# Side-chain variants of a minibinder against a bacterial CN hydrolase domain-containing protein

This site on a bacterial CN hydrolase domain-containing protein offers a binder little to hold. Much of it is a helical face of alanines and valines, bordered by methionines, aspartates and arginines. A binder has to cover those small nonpolar side chains while accommodating charged neighbours that are costly to take out of water.

The target sequence: MKITVCEFPDESPRKDPAWTDLVRFLRTSPTDVVVLPEMPFCDWRMFMTKTIDPAVWQAALAVHDAGIARFVELQAAMVLASRPVDLRGNRLNQAFCWTRDDGYRGAHAKCHLPDEPDGWEATWFTPGDRLFAPLVVGPLTVGFQLCTELLFTEPAREIGRGGAHIIAAPRATSGHRRWRMAACMAAVMSGCFVASPNRRSFESEMFAGRSWLVSPEGEILAETSADTPFLTVEIDLEEATRAKSTYPRNLAVL

The starting binder, 92 residues long: LTEAERKRIAREKSQKGEQYKIVYAYLAEVGRLPGLDQDPEFASLMVQLKEYLEKFDKVPPSDLGERAKYLDQASAPIHKQLQMYQDWAASQ

Backbone model:
Amino acid sequence: MKITVCEFPDESPRKDPAWTDLVRFLRTSPTDVVVLPEMPFCDWRMFMTKTIDPAVWQAALAVHDAGIARFVELQAAMVLASRPVDLRGNRLNQAFCWTRDDGYRGAHAKCHLPDEPDGWEATWFTPGDRLFAPLVVGPLTVGFQLCTELLFTEPAREIGRGGAHIIAAPRATSGHRRWRMAACMAAVMSGCFVASPNRRSFESEMFAGRSWLVSPEGEILAETSADTPFLTVEIDLEEATRAKSTYPRNLAVL
Amino acid sequence: LTEAERKRIAREKSQKGEQYKIVYAYLAEVGRLPGLDQDPEFASLMVQLKEYLEKFDKVPPSDLGERAKYLDQASAPIHKQLQMYQDWAASQ
Repeated sequence: MKITVCEFPDESPRKDPAWTDLVRFLRTSPTDVVVLPEMPFCDWRMFMTKTIDPAVWQAALAVHDAGIARFVELQAAMVLASRPVDLRGNRLNQAFCWTRDDGYRGAHAKCHLPDEPDGWEATWFTPGDRLFAPLVVGPLTVGFQLCTELLFTEPAREIGRGGAHIIAAPRATSGHRRWRMAACMAAVMSGCFVASPNRRSFESEMFAGRSWLVSPEGEILAETSADTPFLTVEIDLEEATRAKSTYPRNLAVL
Repeated sequence: LTEAERKRIAREKSQKGEQYKIVYAYLAEVGRLPGLDQDPEFASLMVQLKEYLEKFDKVPPSDLGERAKYLDQASAPIHKQLQMYQDWAASQ
């Protein structure tokens, strides 16, 4: 199968041109799965206050509805990302799978929420459950670890034991070396491919781009840049299946 | 108000102004949704919102009352456009 990892601009005025570039890229590099960064259609600065304005929150929901309405333009079978949602009175950062045939399907909600000046996520969001339940979509089983959750190795191992082929790990991260290490370790711990797309800031250094696709053995198969923001890779899902039975995934969890 | 309190409030209003500029950009994207893209009221509210945010930017941060006035004026088109979006979403 073919998977495309994307970096995407943080700044609102850059999103529409970047979307046009992505649509154009996919016409010449067709793919089965597109993986987008964490909450790709909002500007992260909206989460940098400790006071929640309900109008700002509602606008973030609306802009993600508008962005998801354009997924048909990608001509891909599947899109993996996260978005803000209201669910039964809870503000969630919800991982999702969108398919051409079935539309939006919500999954794991981020449960490890940063409480930092770069984003007061613990203020804006309710934590999800700690199950990290995967989605089964046809022949594909997809697990999720949203951004900071990559730094928690126990979920990656449980997702892999659950038979996942891919961990989608959308990010909003700096250039600190911990993030590449965390994505590679999640792959090794789970025996999954890890698709970890990141946001890119063009007017600050807050988000460093560098979206990754990582093999089940921890090898970087693709790394994006500002000049090459989208990369399509052909992967063999059987590689992930076989990796469940190799070191260290073969060892018992105590 | 103490000078420290005045500075804190000025920073909070500047943060709110930045959030509302982001909301303006979001509403432009929402305005591309089928049905809303042909709504002249939605388009008129975008113009009003832009004008209030431009006026906000011209006021010195130390003028707390005038900055509060333009933020209050900007909130009206924002709430109306979000209500129009909610009504659109319910009709899908």

All structures and mutational effects here are computed predictions, not measurements. Each variant is made from the parent, meaning the best design so far, and every mutation is in the binder.

1. The variant with phenylalanine in place of Gln19, valine in place of Leu33, lysine in place of Leu82 and glutamine in place of Tyr85 has far lower predicted affinity. In the parent, Gln19 hydrogen-bonds to the target's Thr49 and Met46 backbone, while the other three cover the alanine-rich helix. The variant cannot be placed reliably on the target, so its contacts are unknown, and no one mutation can be blamed.

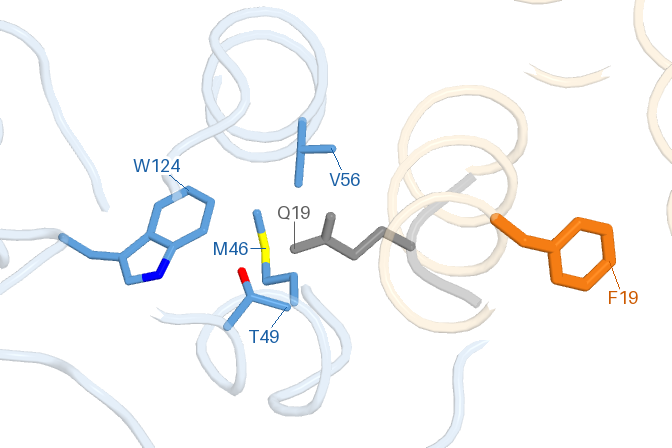
Phenylalanine (orange) in place of Gln19 (gray), overlaid on the parent's pose, with target Met46, Thr49, Val56 and Trp124 in blue. Dashes in these pictures mark polar contacts in a single prediction; a bond that most other predictions lack is treated as absent in the text.

2. Computed affinity with glutamine in place of Lys16 turns out essentially unchanged. The salt bridge to target Asp53 becomes a hydrogen bond, suggesting that a neutral polar partner is enough here. The parent keeps its lysine.

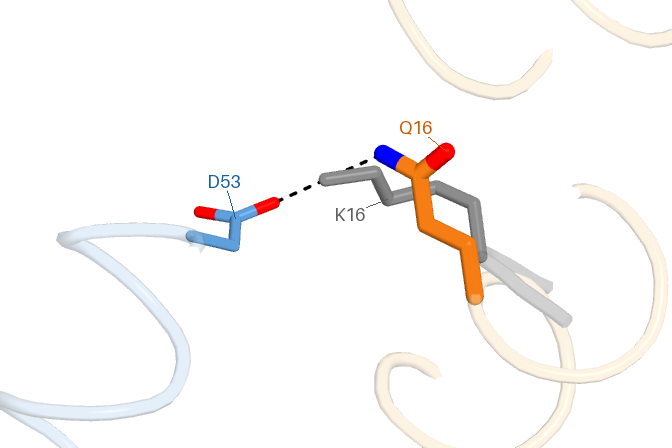
Glutamine in place of Lys16, with target Asp53.

3. With tyrosine in place of Lys16, predicted binding goes down sharply. The salt bridge gives way to packing against target Thr49, Thr51 and Asp53, with hydrogen bonds to target Thr51 and Ile52. But the binder shifts, separating its Val23 from target Val56 and its Tyr26 from target Met46. Accommodating the ring probably costs more in central packing than the new contacts repay.

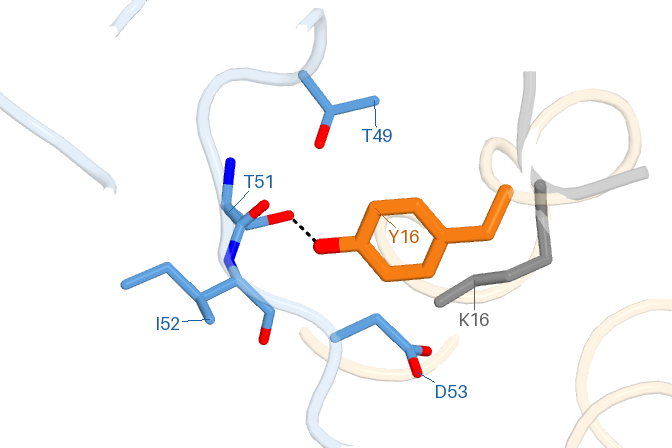
Tyrosine in place of Lys16, with target Thr49, Thr51, Ile52 and Asp53.

4. For phenylalanine in place of both Gln15 and Arg32, histidine in place of Leu33 and threonine in place of Tyr85, the predicted change in binding is a decrease. In an altered pose, Phe15 lies against target Met48 and Thr49, and His33 against target Arg70. However, the binder loses Arg32's salt bridge to target Asp16 and Tyr85's hydrogen bond and packing at target Asp65. Either loss could contribute.

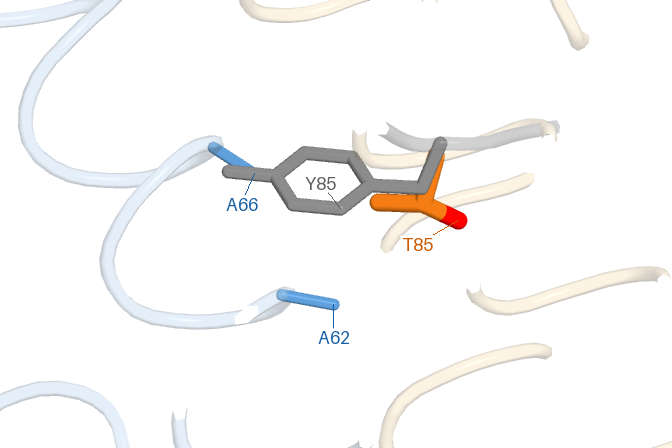
Threonine in place of Tyr85, with target Ala62 and Ala66, the parent overlaid on the new pose.

5. Tyrosine in place of Leu33 leaves modelled target engagement comparable to the parent's. Leucine rests on target Ala66, whereas tyrosine finds no lasting partner, so this contact looks dispensable. The mutation is not kept.

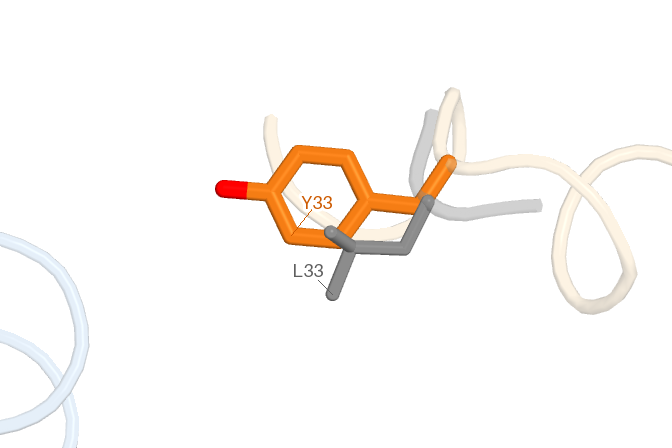
Tyrosine in place of Leu33, the parent overlaid on the new pose, with no target residue near enough to draw.

6. The variant with leucine in place of Glu18 gains greatly in predicted affinity and becomes the parent. Glutamate forms a salt bridge with target Arg45; leucine packs against that same residue. An exposed ion pair often barely repays the cost of shedding water, and covering arginine's hydrocarbon stem may be worth more.

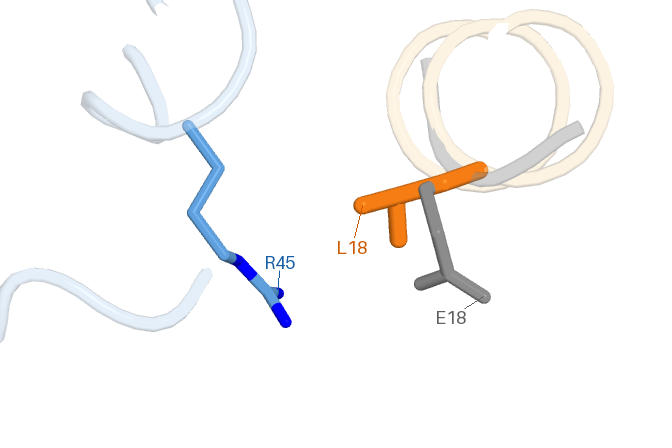
Leucine in place of Glu18, with target Arg45.

7. Computed affinity with glutamine in place of Leu82 turns out lower. From the binder's third helix, leucine covers target Ala55, Gln58 and Ala59. Glutamine keeps only the first two, and the pose moves, breaking the hydrogen bond from binder Tyr26 to the target's Asp43 backbone. An amide seems a poor match for this largely nonpolar patch.

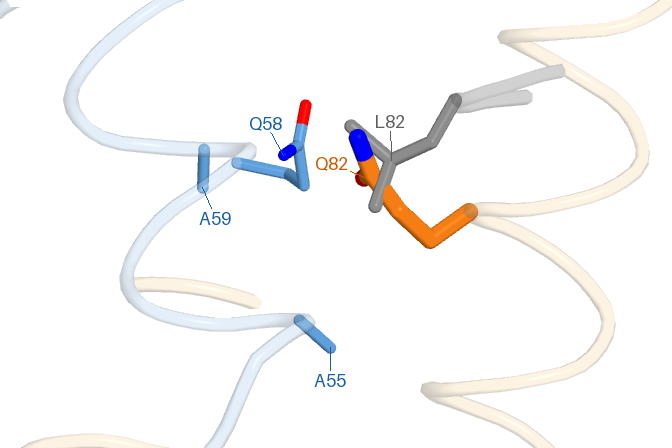
Glutamine in place of Leu82, with target Ala55, Gln58 and Ala59.

8. With glutamine in place of Glu29, serine in place of Val30, phenylalanine in place of Leu33 and valine in place of Ile78, predicted binding drops steeply. Positions 30 and 33 let go of target Ala62 and Ala66, while Gln29 and Val78 only graze the surface. The binder moves, and its Val23 leaves target Val56 and Ala59. Lost nonpolar packing along the first helix is a plausible collective cause.

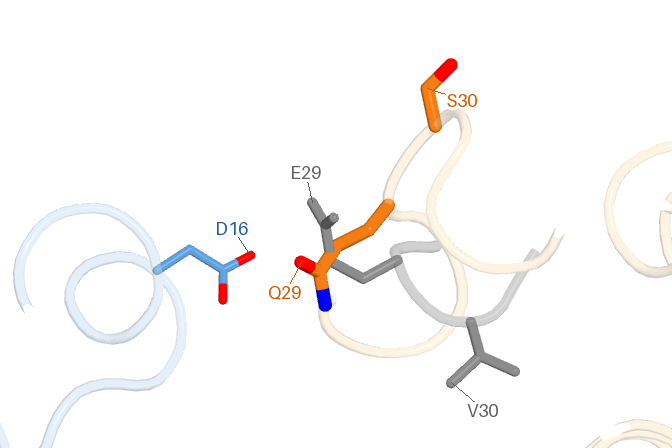
Glutamine in place of Glu29 and serine in place of Val30, with target Asp16, the parent overlaid on the new pose.

9. For tyrosine in place of Leu18, the expected change in binding is a large decrease. Tyrosine still lies against target Arg45 and even adds a hydrogen bond to it, so the contacts do not explain the loss. The position may prefer a compact aliphatic group.

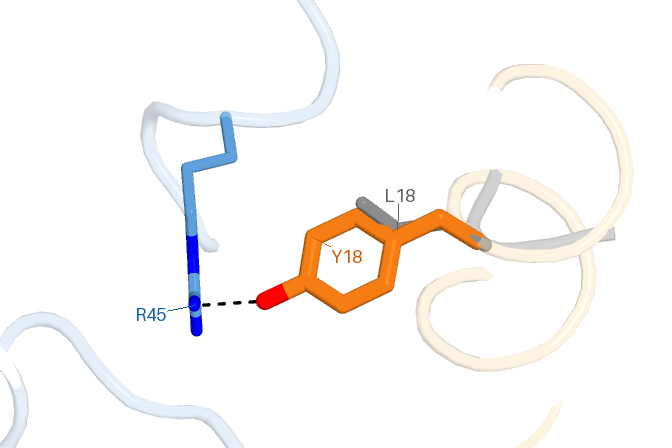
Tyrosine in place of Leu18, with target Arg45.

10. Tryptophan in place of Val30 improves modelled engagement relative to the parent and is carried forward. Valine touches target Ala62, while the indole spans both Ala62 and Val63. That wider coverage may account for the gain, although other contacts rearrange too: binder Tyr26 leaves target Cys42 and Ala59 and gains a hydrogen bond to target Ser12.

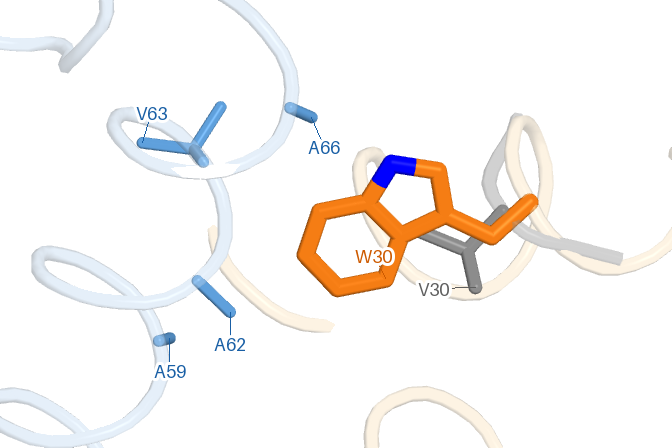
Tryptophan in place of Val30, with target Ala59, Ala62, Val63 and Ala66, the parent overlaid on the new pose.

11. The variant with asparagine in place of Lys13, isoleucine in place of Tyr26, valine in place of Trp30 and phenylalanine in place of Pro34 has higher predicted affinity, and all four mutations pass to the new parent. Ile26 gives up tyrosine's hydrogen bonds but sits against target Met46, Ala59 and Val63, and Val30 returns to touching target Ala62 alone. Phe34 reaches target Ala66 and Ala69, where proline has no stable contact, and binder Leu33 settles on target Ala66 and Arg70. Position 13 stays off the interface. A longer nonpolar strip may be the advantage, but the credit cannot be divided.

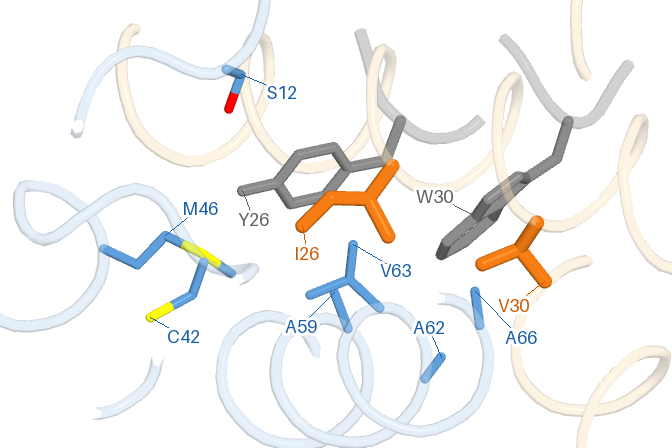
Isoleucine in place of Tyr26 and valine in place of Trp30, with target residues including Met46, Ala59, Ala62 and Val63.

12. Computed affinity with lysine in place of Gln15, histidine in place of Gln19, glutamate in place of Leu82 and arginine in place of Gln86 turns out lower. Lys15 only brushes target Thr49, and His19 trades glutamine's two hydrogen bonds for one to the target's Arg45 backbone. Glu82 hydrogen-bonds to the backbone of target Ala59 but brings charge onto a nonpolar patch, while Arg86 preserves the bond to target Gln58. Position 82 is a reasonable suspect, given variant 7, but is not isolated here.

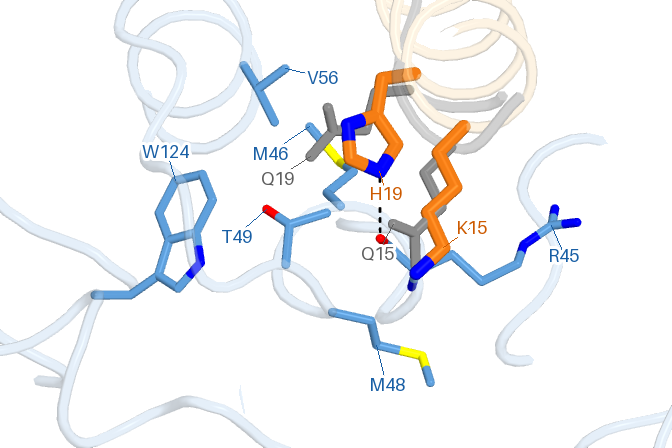
Histidine in place of Gln19 and lysine in place of Gln15, with target residues including Arg45, Met46, Thr49 and Val56.

13. With proline in place of Leu33, predicted binding goes down. Contact with target Ala66 and Arg70 disappears, and binder Tyr85 no longer packs against target Asp65. Since tyrosine at position 33 loses contact without penalty in an earlier parent, the likelier problem is proline's backbone, which lacks the amide hydrogen a helix uses.

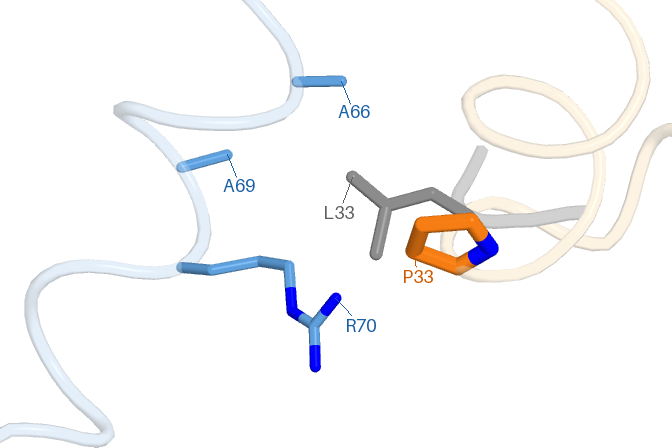
Proline in place of Leu33, with target Ala66, Ala69 and Arg70.

14. For glutamine in place of Tyr20, essentially no change in binding is predicted, and the parent stands. The hydrogen bond to target Asp53 is lost, perhaps cheaply because that carboxylate still pairs with binder Lys16.

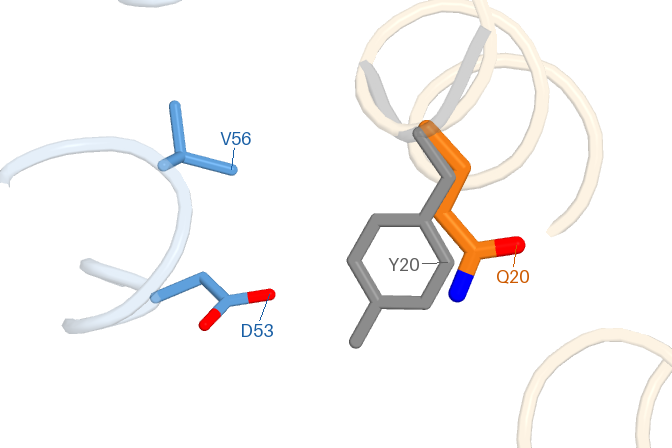
Glutamine in place of Tyr20, with target Asp53 and Val56.

15. Isoleucine in place of Val23, histidine in place of Ala25, threonine in place of Leu33 and alanine in place of Pro77 leave modelled engagement close to the parent's. Ile23 covers target Val56 and Ala59 as valine does, and His25 newly reaches target Ser12 and Pro13. Thr33 retains target Ala66 but not Arg70, and position 77 remains off the interface. These changes may be individually minor or may cancel; none is kept.

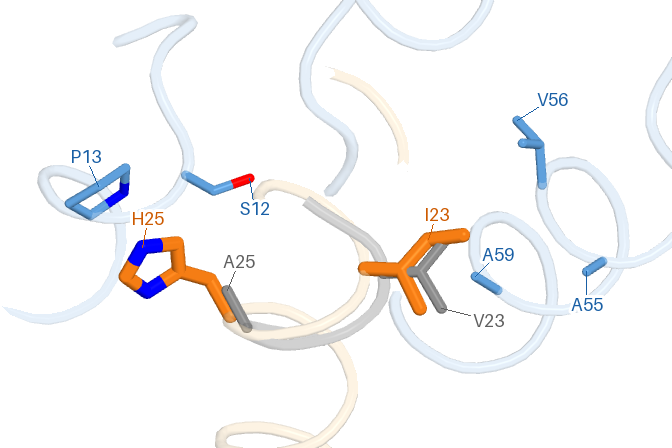
Isoleucine in place of Val23 and histidine in place of Ala25, with target Ser12, Pro13, Ala55, Val56 and Ala59.

16. The variant with tryptophan in place of Glu29 roughly maintains the parent's predicted affinity. Glutamate only skims target Val63, whereas the indole spreads across target Val63, Ala66, Gly67 and Arg70. The contacts do not show why this extra coverage earns nothing, and glutamate stays.

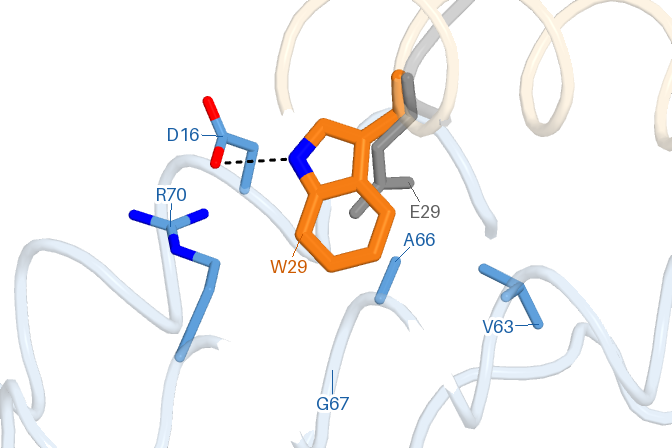
Tryptophan in place of Glu29, with target Asp16, Val63, Ala66, Gly67 and Arg70.

17. With aspartate in place of Leu33, predicted binding stays about level, and the parent is retained. Leucine's packing against target Ala66 and Arg70 dwindles to a glancing touch. This supports the idea that proline's penalty comes from the backbone rather than from lost contact.

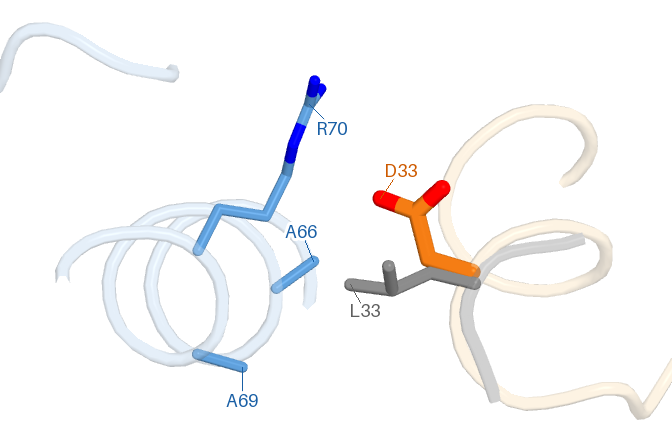
Aspartate in place of Leu33, with target Ala66, Ala69 and Arg70.

The best design overall is variant 11, which has a confidently modelled interface and is predicted to bind far better than the start. It carries asparagine in place of Lys13, leucine in place of Glu18, isoleucine in place of Tyr26 and phenylalanine in place of Pro34.

Its sequence: LTEAERKRIARENSQKGLQYKIVYAILAEVGRLFGLDQDPEFASLMVQLKEYLEKFDKVPPSDLGERAKYLDQASAPIHKQLQMYQDWAASQ

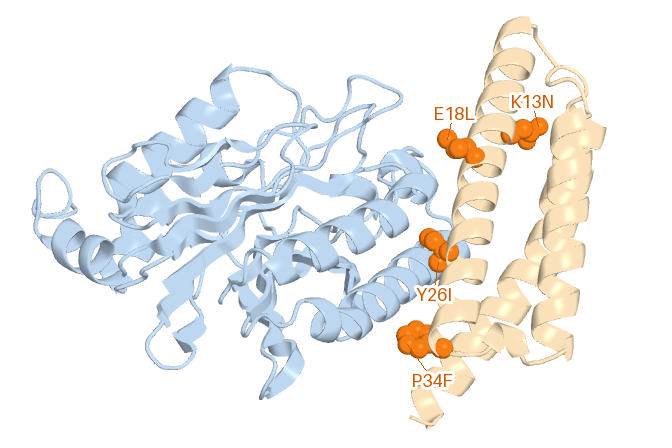
The final complex, with the target pale blue, the binder pale orange and side chains that differ from the start as orange spheres.

The predictions favor a binder that lays a nonpolar strip along the target's alanine-rich helix. Here the binder's Val23, Ile26, Val30 and Phe34 supply it from the first helix, with Leu82 and Tyr85 alongside from the third. Single mutations most clearly support leucine at position 18, against target Arg45, and leucine at position 82, over target Ala55 and Ala59. Position 30 appears to suit a hydrophobic residue whose best size may depend on its neighbours.

Polar contacts border that strip: binder Gln19 with target Met46 and Thr49, binder Tyr85 with target Asp65, and binder Gln86 with target Gln58, although none of these positions is tested alone. Either lysine or glutamine serves at position 16, opposite target Asp53, and binder positions 20, 29 and 33 allow some latitude. The predictions disfavor tyrosine at 16 or 18, glutamate at 18, a polar residue at 82 and proline at 33, and they give little reason to add bulk merely because it touches more of the target.